The target was a bacterial helix-turn-helix transcriptional regulator, or possibly one domain of it.

Target sequence: MTCSKLCPIEETVKLIGHKWKVLILRNLHDNGTQRFSELENGINGISQKMLTQQLRQMEADGLIIRKVYPEVPPKVEYSLSELGRSLKPVLDSMNIWGENYIKANKHLYKD

Its site spanned a helical patch around F36, S37 and Q48, with R35 adjoining, and strands carrying R66, V68 and V76. Between the strands ran a proline-rich loop, P70 to P74. The binder was a helical miniprotein of 63 residues.

Starting binder: MTEEEREGIKLLIYAAREGITPEEFLEVGEQLIGDRPDSELTPEQRAYRMAQRILRRLLAAAQ

Computed backbone of the complex, before any changes:
């Protein structure tokens, strides 16, 4: 019988280890506060159902802030929490690595 | 279909596109309108109340 150690990278993966979560975070870092329709339009291929699910999880995990403004028509806005903003160095590192990977593997990216 | 019904449906379509849940839509109405009589509401608020009525009927029919 063995005990597992707490693994920091596993904890990070639990929070942001989904394609859509990383792309949502990047969009909010790049564009600031967004509405649902703006996030949906800015993330190619995501469905409304998937976006809703991801945003709920990210809000519950404290990565984003969702504000509902009681007006007619109602307004809902999403923004980064302080925790969400603290992930910028992680996202930047992922992007740098991805840029180098794409450059070294251009044969996989015809047109 | 009345003008209020038409405007209420537009609000529901808007809400769906903006990711507003049925529960949130109803709660916003409680905050803005509550139990005030129609005579105290703007036309936009009456359309919202109509949207709430339509939504409640749709939710009841789905059970």
């Amino acid at each position: 019988m063995t005990c597992s150690k707490l693994c920091p990278i596993e904890e990070t993966v639990k929070l942001i280890g989904h394609k859509w979560k990383v792309l949502i975070l990047r969009n909010l870092h790049d564009n600031g506060t967004q509405r649902f329709s703006e996030l949906e339009n800015g993330i190619n291929g995501i469905s409304q159902k998937m976006l809703t699910q991801q945003l709920r999880q990210m809000e519950a995990d404290g990565l984003i802030i969702r504000k509902v403004y009681p007006e007619v028509p109602p307004k809902v806005e999403y923004s980064l929490s302080e925790l969400g903003r603290s992930l910028k160095p992680v996202l930047d590192s992922m992007n740098i690595w991805g840029e180098n990977y794409i450059k070294a593997n251009k044969h996989l990216y015809k047109d | 279909m009345t003008e209020e019904e038409r405007e209420g449906i537009k609000l529901l379509i808007y809400a769906a596109r903006e990711g507003i849940t049925p529960e949130e839509f109803l709660e916003v109405g409680e905050q803005l309108i509550g139990d005030r009589p129609d005579s105290e509401l703007t036309p936009e608020q009456r359309a919202y109340r109509m949207a709430q009525r339509i939504l409640r009927r749709l939710l009841a029919a789905a059970q």

All structures and outcomes here were computed, and none came from an assay. Each variant was made by editing the running best binder and was compared with it.

## Variant 1: R17->N

R17, in the binder's first helix, only grazed target F36, S37 and Q48. R17->N made no appreciable difference to predicted binding and was not kept. The shorter, neutral asparagine still brushed F36 and Q48, which suggested that the arginine had contributed little.

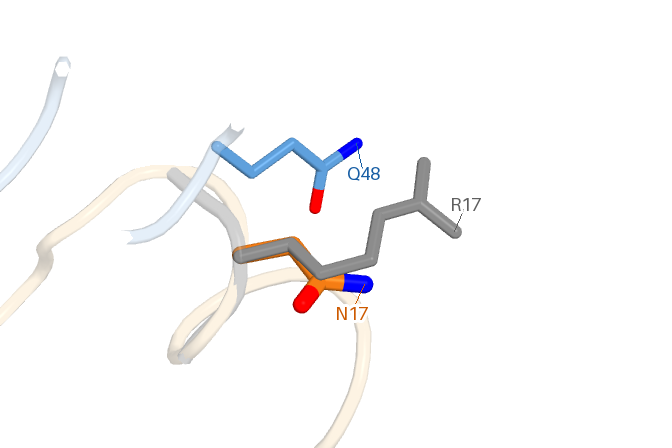
R17->N near target Q48, with the old binder laid onto the new pose; close-ups show old side chains gray, new ones orange and target residues blue. The close-ups each come from a single predicted structure, whose polar contacts are dashed; only those that persist from model to model count as bonds in the text.

## Variant 2: G19->A

G19, in the loop after the first helix, lay in faint contact with target F36 and R66. Relative to the running best, G19->A was predicted to bind better and was carried forward. Alanine packed against F36, and its backbone hydrogen-bonded to R66. Binder E18 gained hydrogen bonds to the backbone of target F36 and S37, though it stopped packing against target R35. The added methyl group probably supplied nonpolar contact and steadied the loop.

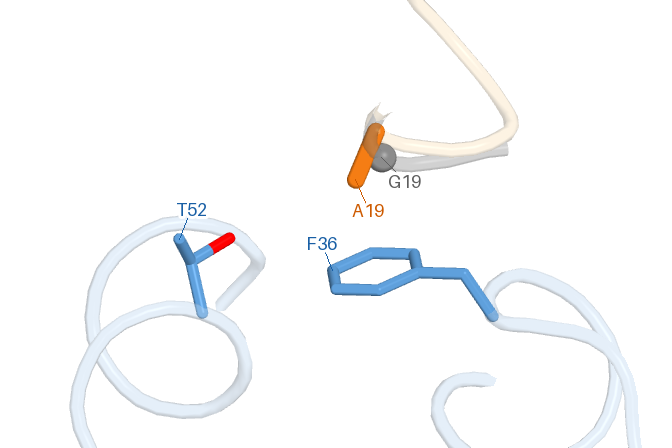
G19->A with target F36 and T52.

## Variant 3: E18->Y and I20->D

Binder E18 hydrogen-bonded to target S37 and to the backbone of F36 and S37, while I20, in the loop, rested on target P74 and V76. E18->Y with I20->D appeared to hurt predicted binding severely and was dropped. No reliable pose emerged. Either edit could have been responsible, since one removed a hydrogen-bonding carboxylate and the other put a charge against nonpolar surface.

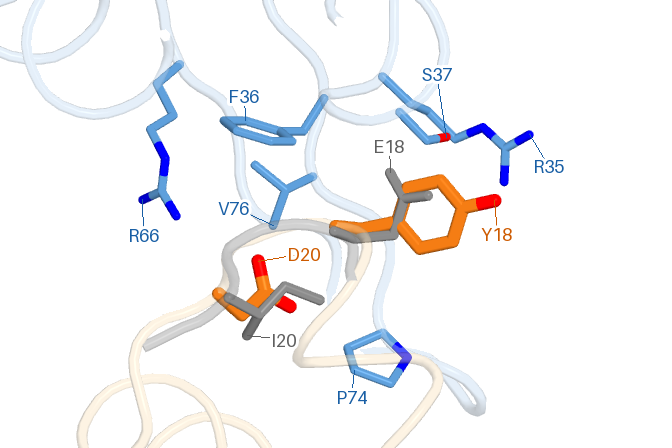
E18->Y and I20->D laid onto the earlier design's pose, with target R35, F36, S37, P74 and V76.

## Variant 4: Q31->V and E44->L

Q31, in the second helix, touched target P70, and E44, in the third, touched target V72. Q31->V with E44->L left predicted affinity about level, and neither was kept. Valine made no lasting contact, while leucine took over the packing on V72. Binder E18 lost its bonds to the target backbone. Extra hydrophobicity at these positions seemed to offer no net benefit.

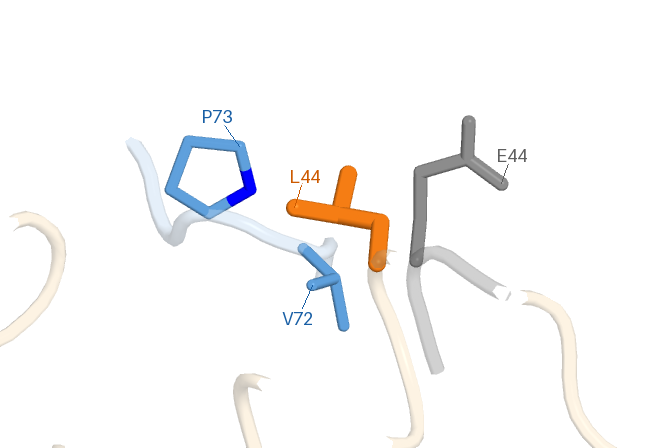
E44->L with target V72 and P73.

## Variant 5: L11->W and I20->T

Binder L11, in the first helix, lay against target V72 and P73, and I20 against target P74 and V76. L11->W with I20->T made predicted binding much weaker and was discarded. The complex could not be modelled with confidence. Tryptophan may have been too bulky, or threonine too small and polar, but the effects could not be separated.

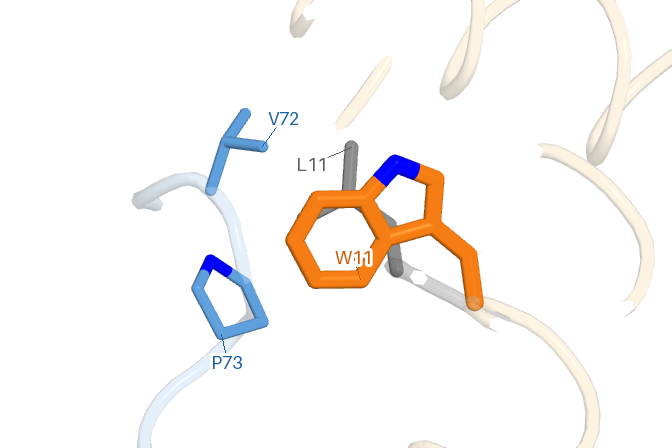
L11->W with target V72 and P73.

## Variant 6: A19->V

Binder A19 packed against target F36 and bonded through its backbone to target R66. A19->V was expected to bind about as well as the running best, so alanine stayed. Valine preserved both contacts, although the backbone of binder A16 lost a hydrogen bond to target Q48. The position apparently had room for branching but gained nothing from it.

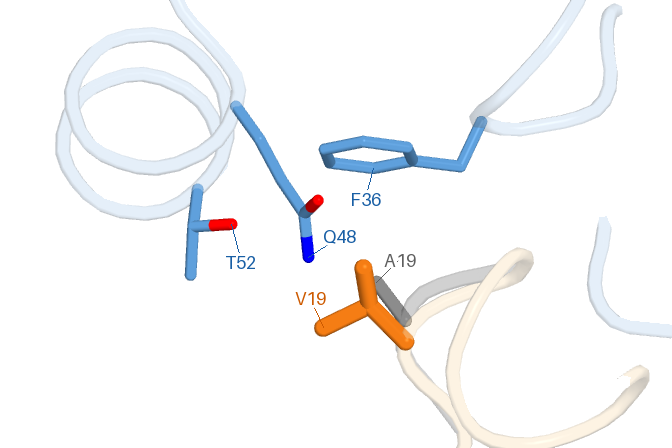
A19->V with target F36, Q48 and T52.

## Variant 7: E18->R and I20->A

Binder E18 held its hydrogen bonds at target F36 and S37, and I20 covered target P74 and V76. E18->R with I20->A seemed to damage predicted binding heavily and was rejected. There was no dependable pose to inspect. A positive charge near target R35 and the loss of isoleucine's nonpolar bulk were both plausible causes.

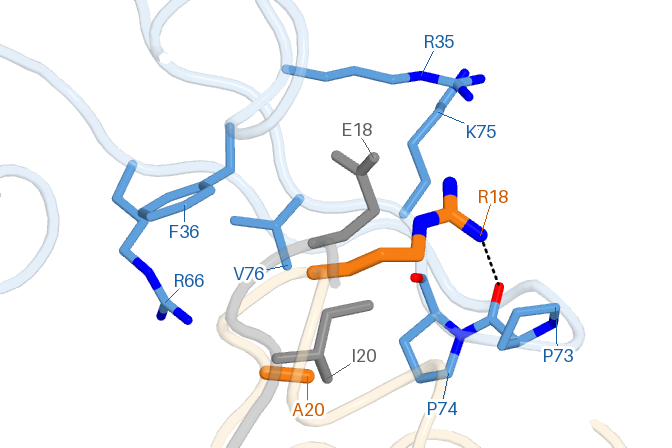
E18->R and I20->A with target R35, F36, P74 and V76.

## Variant 8: I20->L and Y48->F

Binder I20 contacted target P74 and V76, while binder Y48, in the third helix, contacted target V72 and P74. I20->L with Y48->F gave roughly equal predicted affinity and was not adopted. Leucine kept both partners and reached target V68, and binder Y14 gained a hydrogen bond to target R35. Phenylalanine packed as tyrosine had, so the hydroxyl looked dispensable, at least in this pairing.

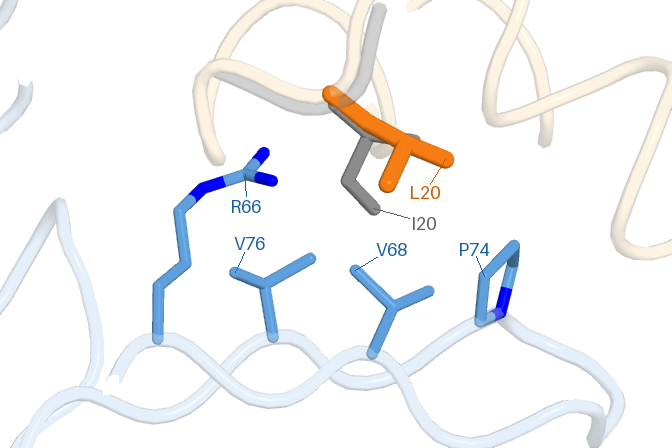
I20->L with target R66, V68, P74 and V76.

## Variant 9: R17->N and E18->K

Binder R17 skimmed the target's helical patch, and E18 hydrogen-bonded at target F36 and S37. R17->N with E18->K weakened predicted binding and was set aside. Asparagine grazed F36, and lysine lay against it without any of glutamate's hydrogen bonds. Binder A16, A19 and F25 also lost contacts. Because R17->N alone had been neutral, the likelier cause was lysine, which cannot accept hydrogen bonds from backbone amides.

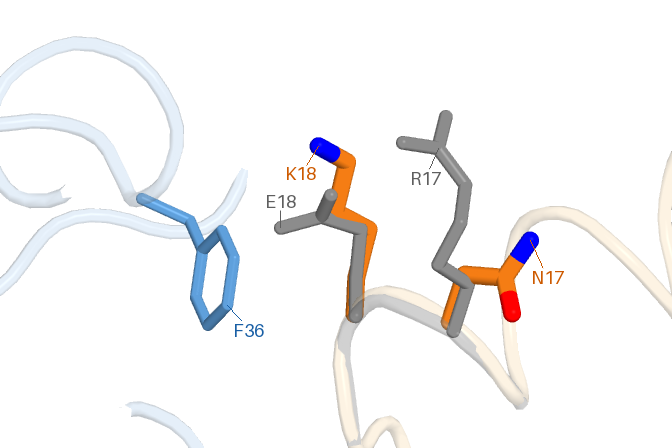
E18->K and R17->N with target F36, the old binder laid onto the new pose.

## Variant 10: V28->F and L32->H

In the second helix, V28 sat on target P70, and L32 on target P70 and E71. V28->F with L32->H was predicted to bind worse than the running best and went no further. Phenylalanine spread across target P70, E71, V72 and P74, while histidine kept only P70. Binder L11, E18 and I20 each lost a contact, so the new rings may have shifted the binder at the expense of its existing fit.

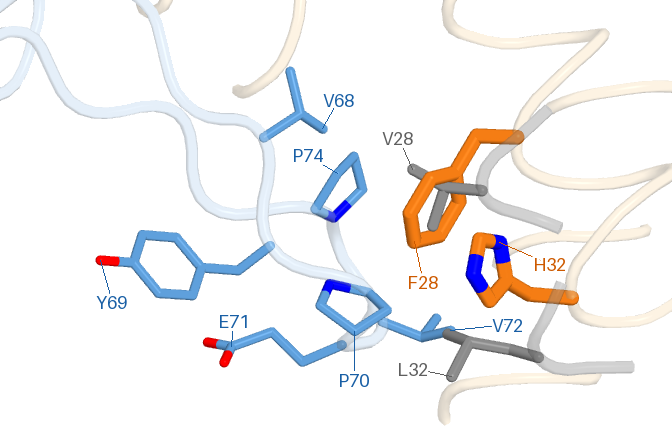
V28->F and L32->H with target P70, E71, V72 and P74.

## Variant 11: R17->K and E24->T

Binder R17 made only glancing contacts with the helical patch, and E24, in the second helix, formed a salt bridge with target R66. R17->K with E24->T appeared to help predicted binding, and both edits entered the running best. Lysine remained peripheral. Threonine hydrogen-bonded to R66 and packed against target V68, a mixed surface that plausibly suited its hydroxyl and methyl groups. Binder E18 regained its packing on target R35, while A19 lost its bond to R66. Neither edit was tested alone, so the credit could not be divided.

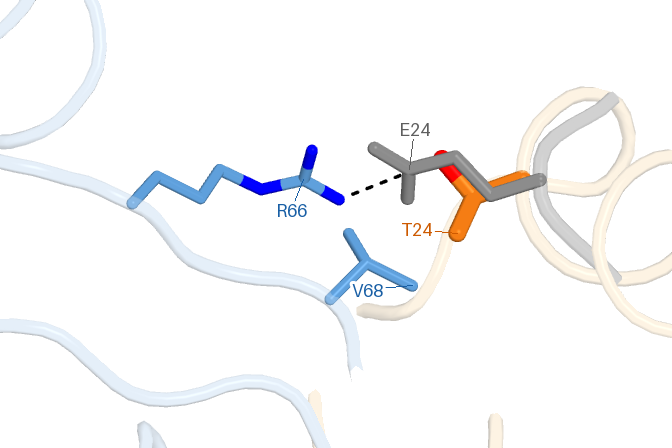
E24->T with target R66 and V68.

## Variant 12: A16->I and E18->M

The backbone of binder A16, in the first helix, bonded to target Q48. E18 now paired with target R35 in a salt bridge, besides its hydrogen bonds at F36 and S37. A16->I with E18->M lowered predicted affinity and was not kept. Isoleucine found no stable contact, methionine packed against target F36 and V76, and binder T24 lost its bond to target R66. Nonpolar packing seemed a poor replacement for the polar network, though isoleucine may have shared the blame.

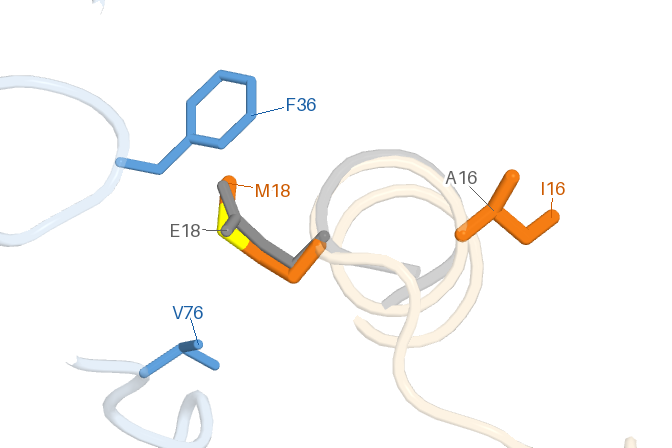
E18->M and A16->I with target F36 and V76, the old binder laid onto the new pose.

## Variant 13: A16->G and E18->Y

Binder A16 bonded to target Q48, and E18 engaged target R35, F36 and S37. A16->G with E18->Y made predicted binding far weaker and was discarded. Glycine merely brushed target R56, tyrosine only packed against F36, and binder A19, T24 and F25 lost contacts. Losing the carboxylate probably mattered, and glycine may also have loosened the helix.

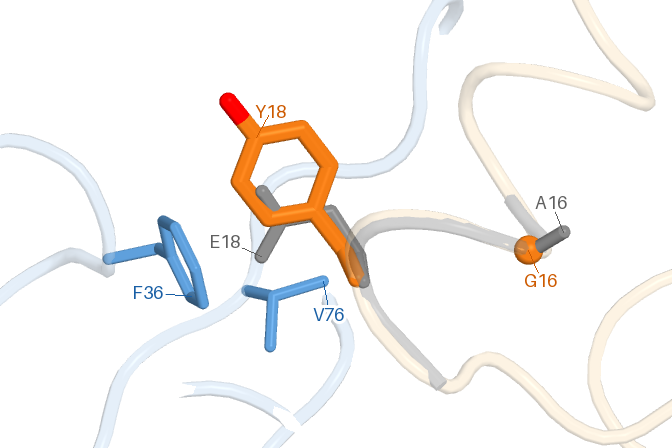
E18->Y and A16->G with target F36 and V76, the old binder laid onto the new pose.

## Variant 14: I33->Y and Q52->E

Neither binder I33, in the loop after the second helix, nor binder Q52, in the third helix, touched the target consistently. Relative to the running best, I33->Y with Q52->E was predicted to bind better, and both were carried forward. The new residues made no sustained target contact either, so the interface did not explain the gain. An effect on the binder's own fold or charge was possible.

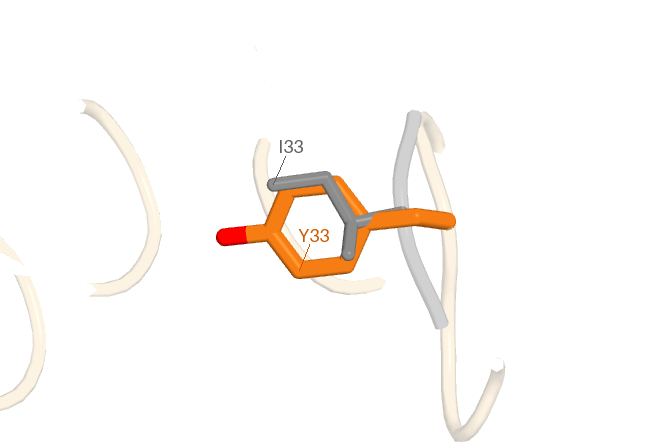
I33->Y, with no target residue close enough to be drawn.

## Variant 15: A16->Q and E18->D

Binder A16 reached target Q48 through its backbone, while E18 bridged to target R35 and bonded at F36 and S37. A16->Q with E18->D seemed to hurt predicted binding and was dropped. Glutamine kept the backbone bond. Aspartate retained R35 and S37 but missed the F36 backbone, and binder Y14 lost its hydrogen bond to the backbone of target P74. Being one carbon shorter, aspartate may have lacked the reach, although its effect was not isolated.

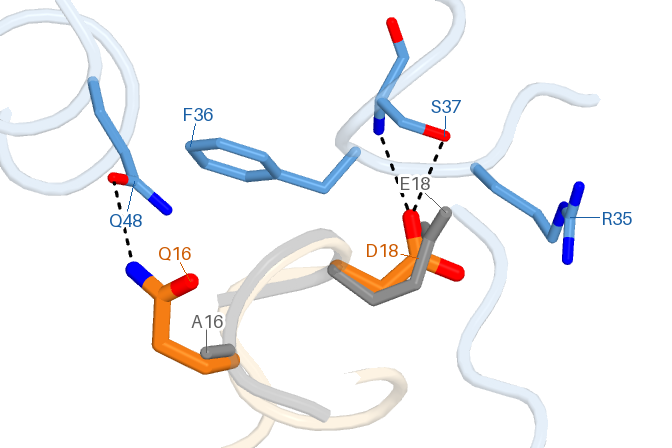
E18->D and A16->Q with target R35, F36, S37 and Q48.

## Variant 16: I20->L

Binder I20 rested on target P74 and V76. I20->L, this time alone, brought a large loss of predicted affinity, and isoleucine stayed. Leucine touched the same residues, but binder E18 lost its packing on target R35 and its bond to the S37 backbone, and binder F25 left target P74. Leucine had been tolerated alongside Y48->F in an earlier design, so its different branching probably mattered in a way that depended on the surrounding residues.

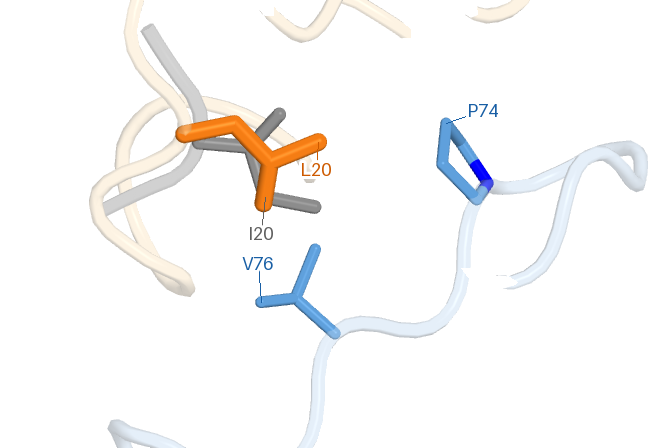
I20->L with target P74 and V76.

## Variant 17: L11->Q

Binder L11 packed against target V72 and P73. L11->Q made predicted binding weaker and was rejected. Glutamine kept P73 but lost V72. Its polar amide was probably a poor match for valine and proline side chains, which offer no hydrogen-bonding partner.

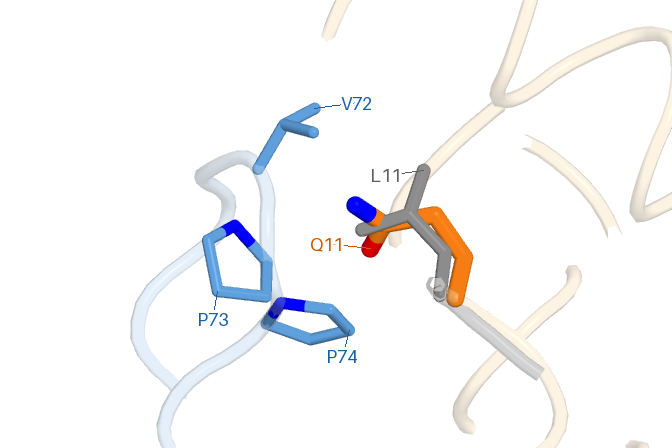
L11->Q with target V72, P73 and P74.

## Variant 18: L11->F and L32->H

Binder L11 touched target V72 and P73, and L32 touched target P70 and E71. L11->F with L32->H was expected to bind far worse than the running best and was not kept. Phenylalanine held only P73, and histidine moved from P70 to V72 while retaining E71. Binder Y14, I20 and T24 each lost an interaction. Rigid rings may have fitted the target's loop less well than leucines, but neither edit could be blamed alone.

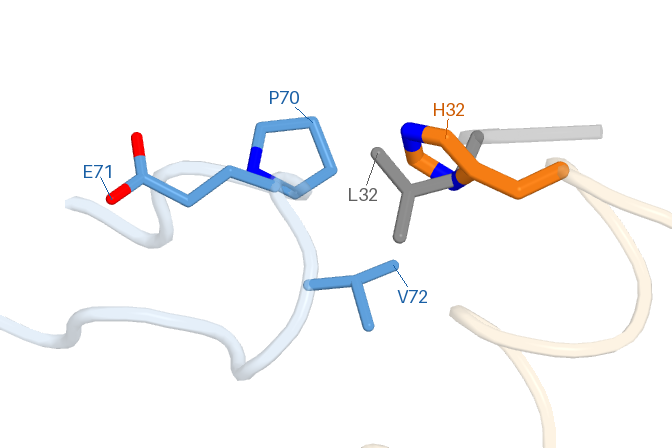
L32->H with target P70, E71 and V72.

## What the target wanted from a binder

The overall best was variant 14, which combined G19->A, R17->K, E24->T, I33->Y and Q52->E. It was predicted to bind far better than the starting design, with a confidently modelled interface.

Final binder: MTEEEREGIKLLIYAAKEAITPETFLEVGEQLYGDRPDSELTPEQRAYRMAERILRRLLAAAQ

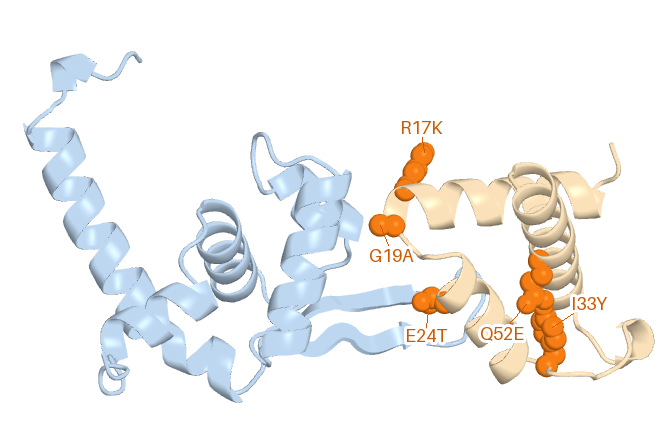
The final complex, with the target pale blue, the binder pale orange and the side chains that differ from the start as orange spheres.

The predictions favored a polar anchor beside a closely fitted nonpolar surface. The anchor was binder E18, whose carboxylate met target R35, S37 and the backbone of F36 and S37. Next to it, they favored a small nonpolar residue at binder position 19 against target F36, and isoleucine at 20 against target P74 and V76. Threonine at binder position 24, adopted together with K17, suited target R66 and V68.

Around the target's proline-rich loop, the predictions favored keeping aliphatic side chains at binder L11, V28 and L32. Binder Y14, F25 and Y48 supplied aromatic packing on target P74, and Y14 also bonded to its backbone. Binder positions 17, 31 and 44 appeared more forgiving, while Y33 and E52 helped as a pair without steady target contact.

The predictions argued against a polar residue at binder position 11, new rings at 11, 28 or 32, and smaller or polar residues at 20, where even leucine was risky. Every variant that replaced E18 also fared worse, even the one that kept its charge. Most of these warnings came from paired edits, and were firmer for the combinations than for any single residue.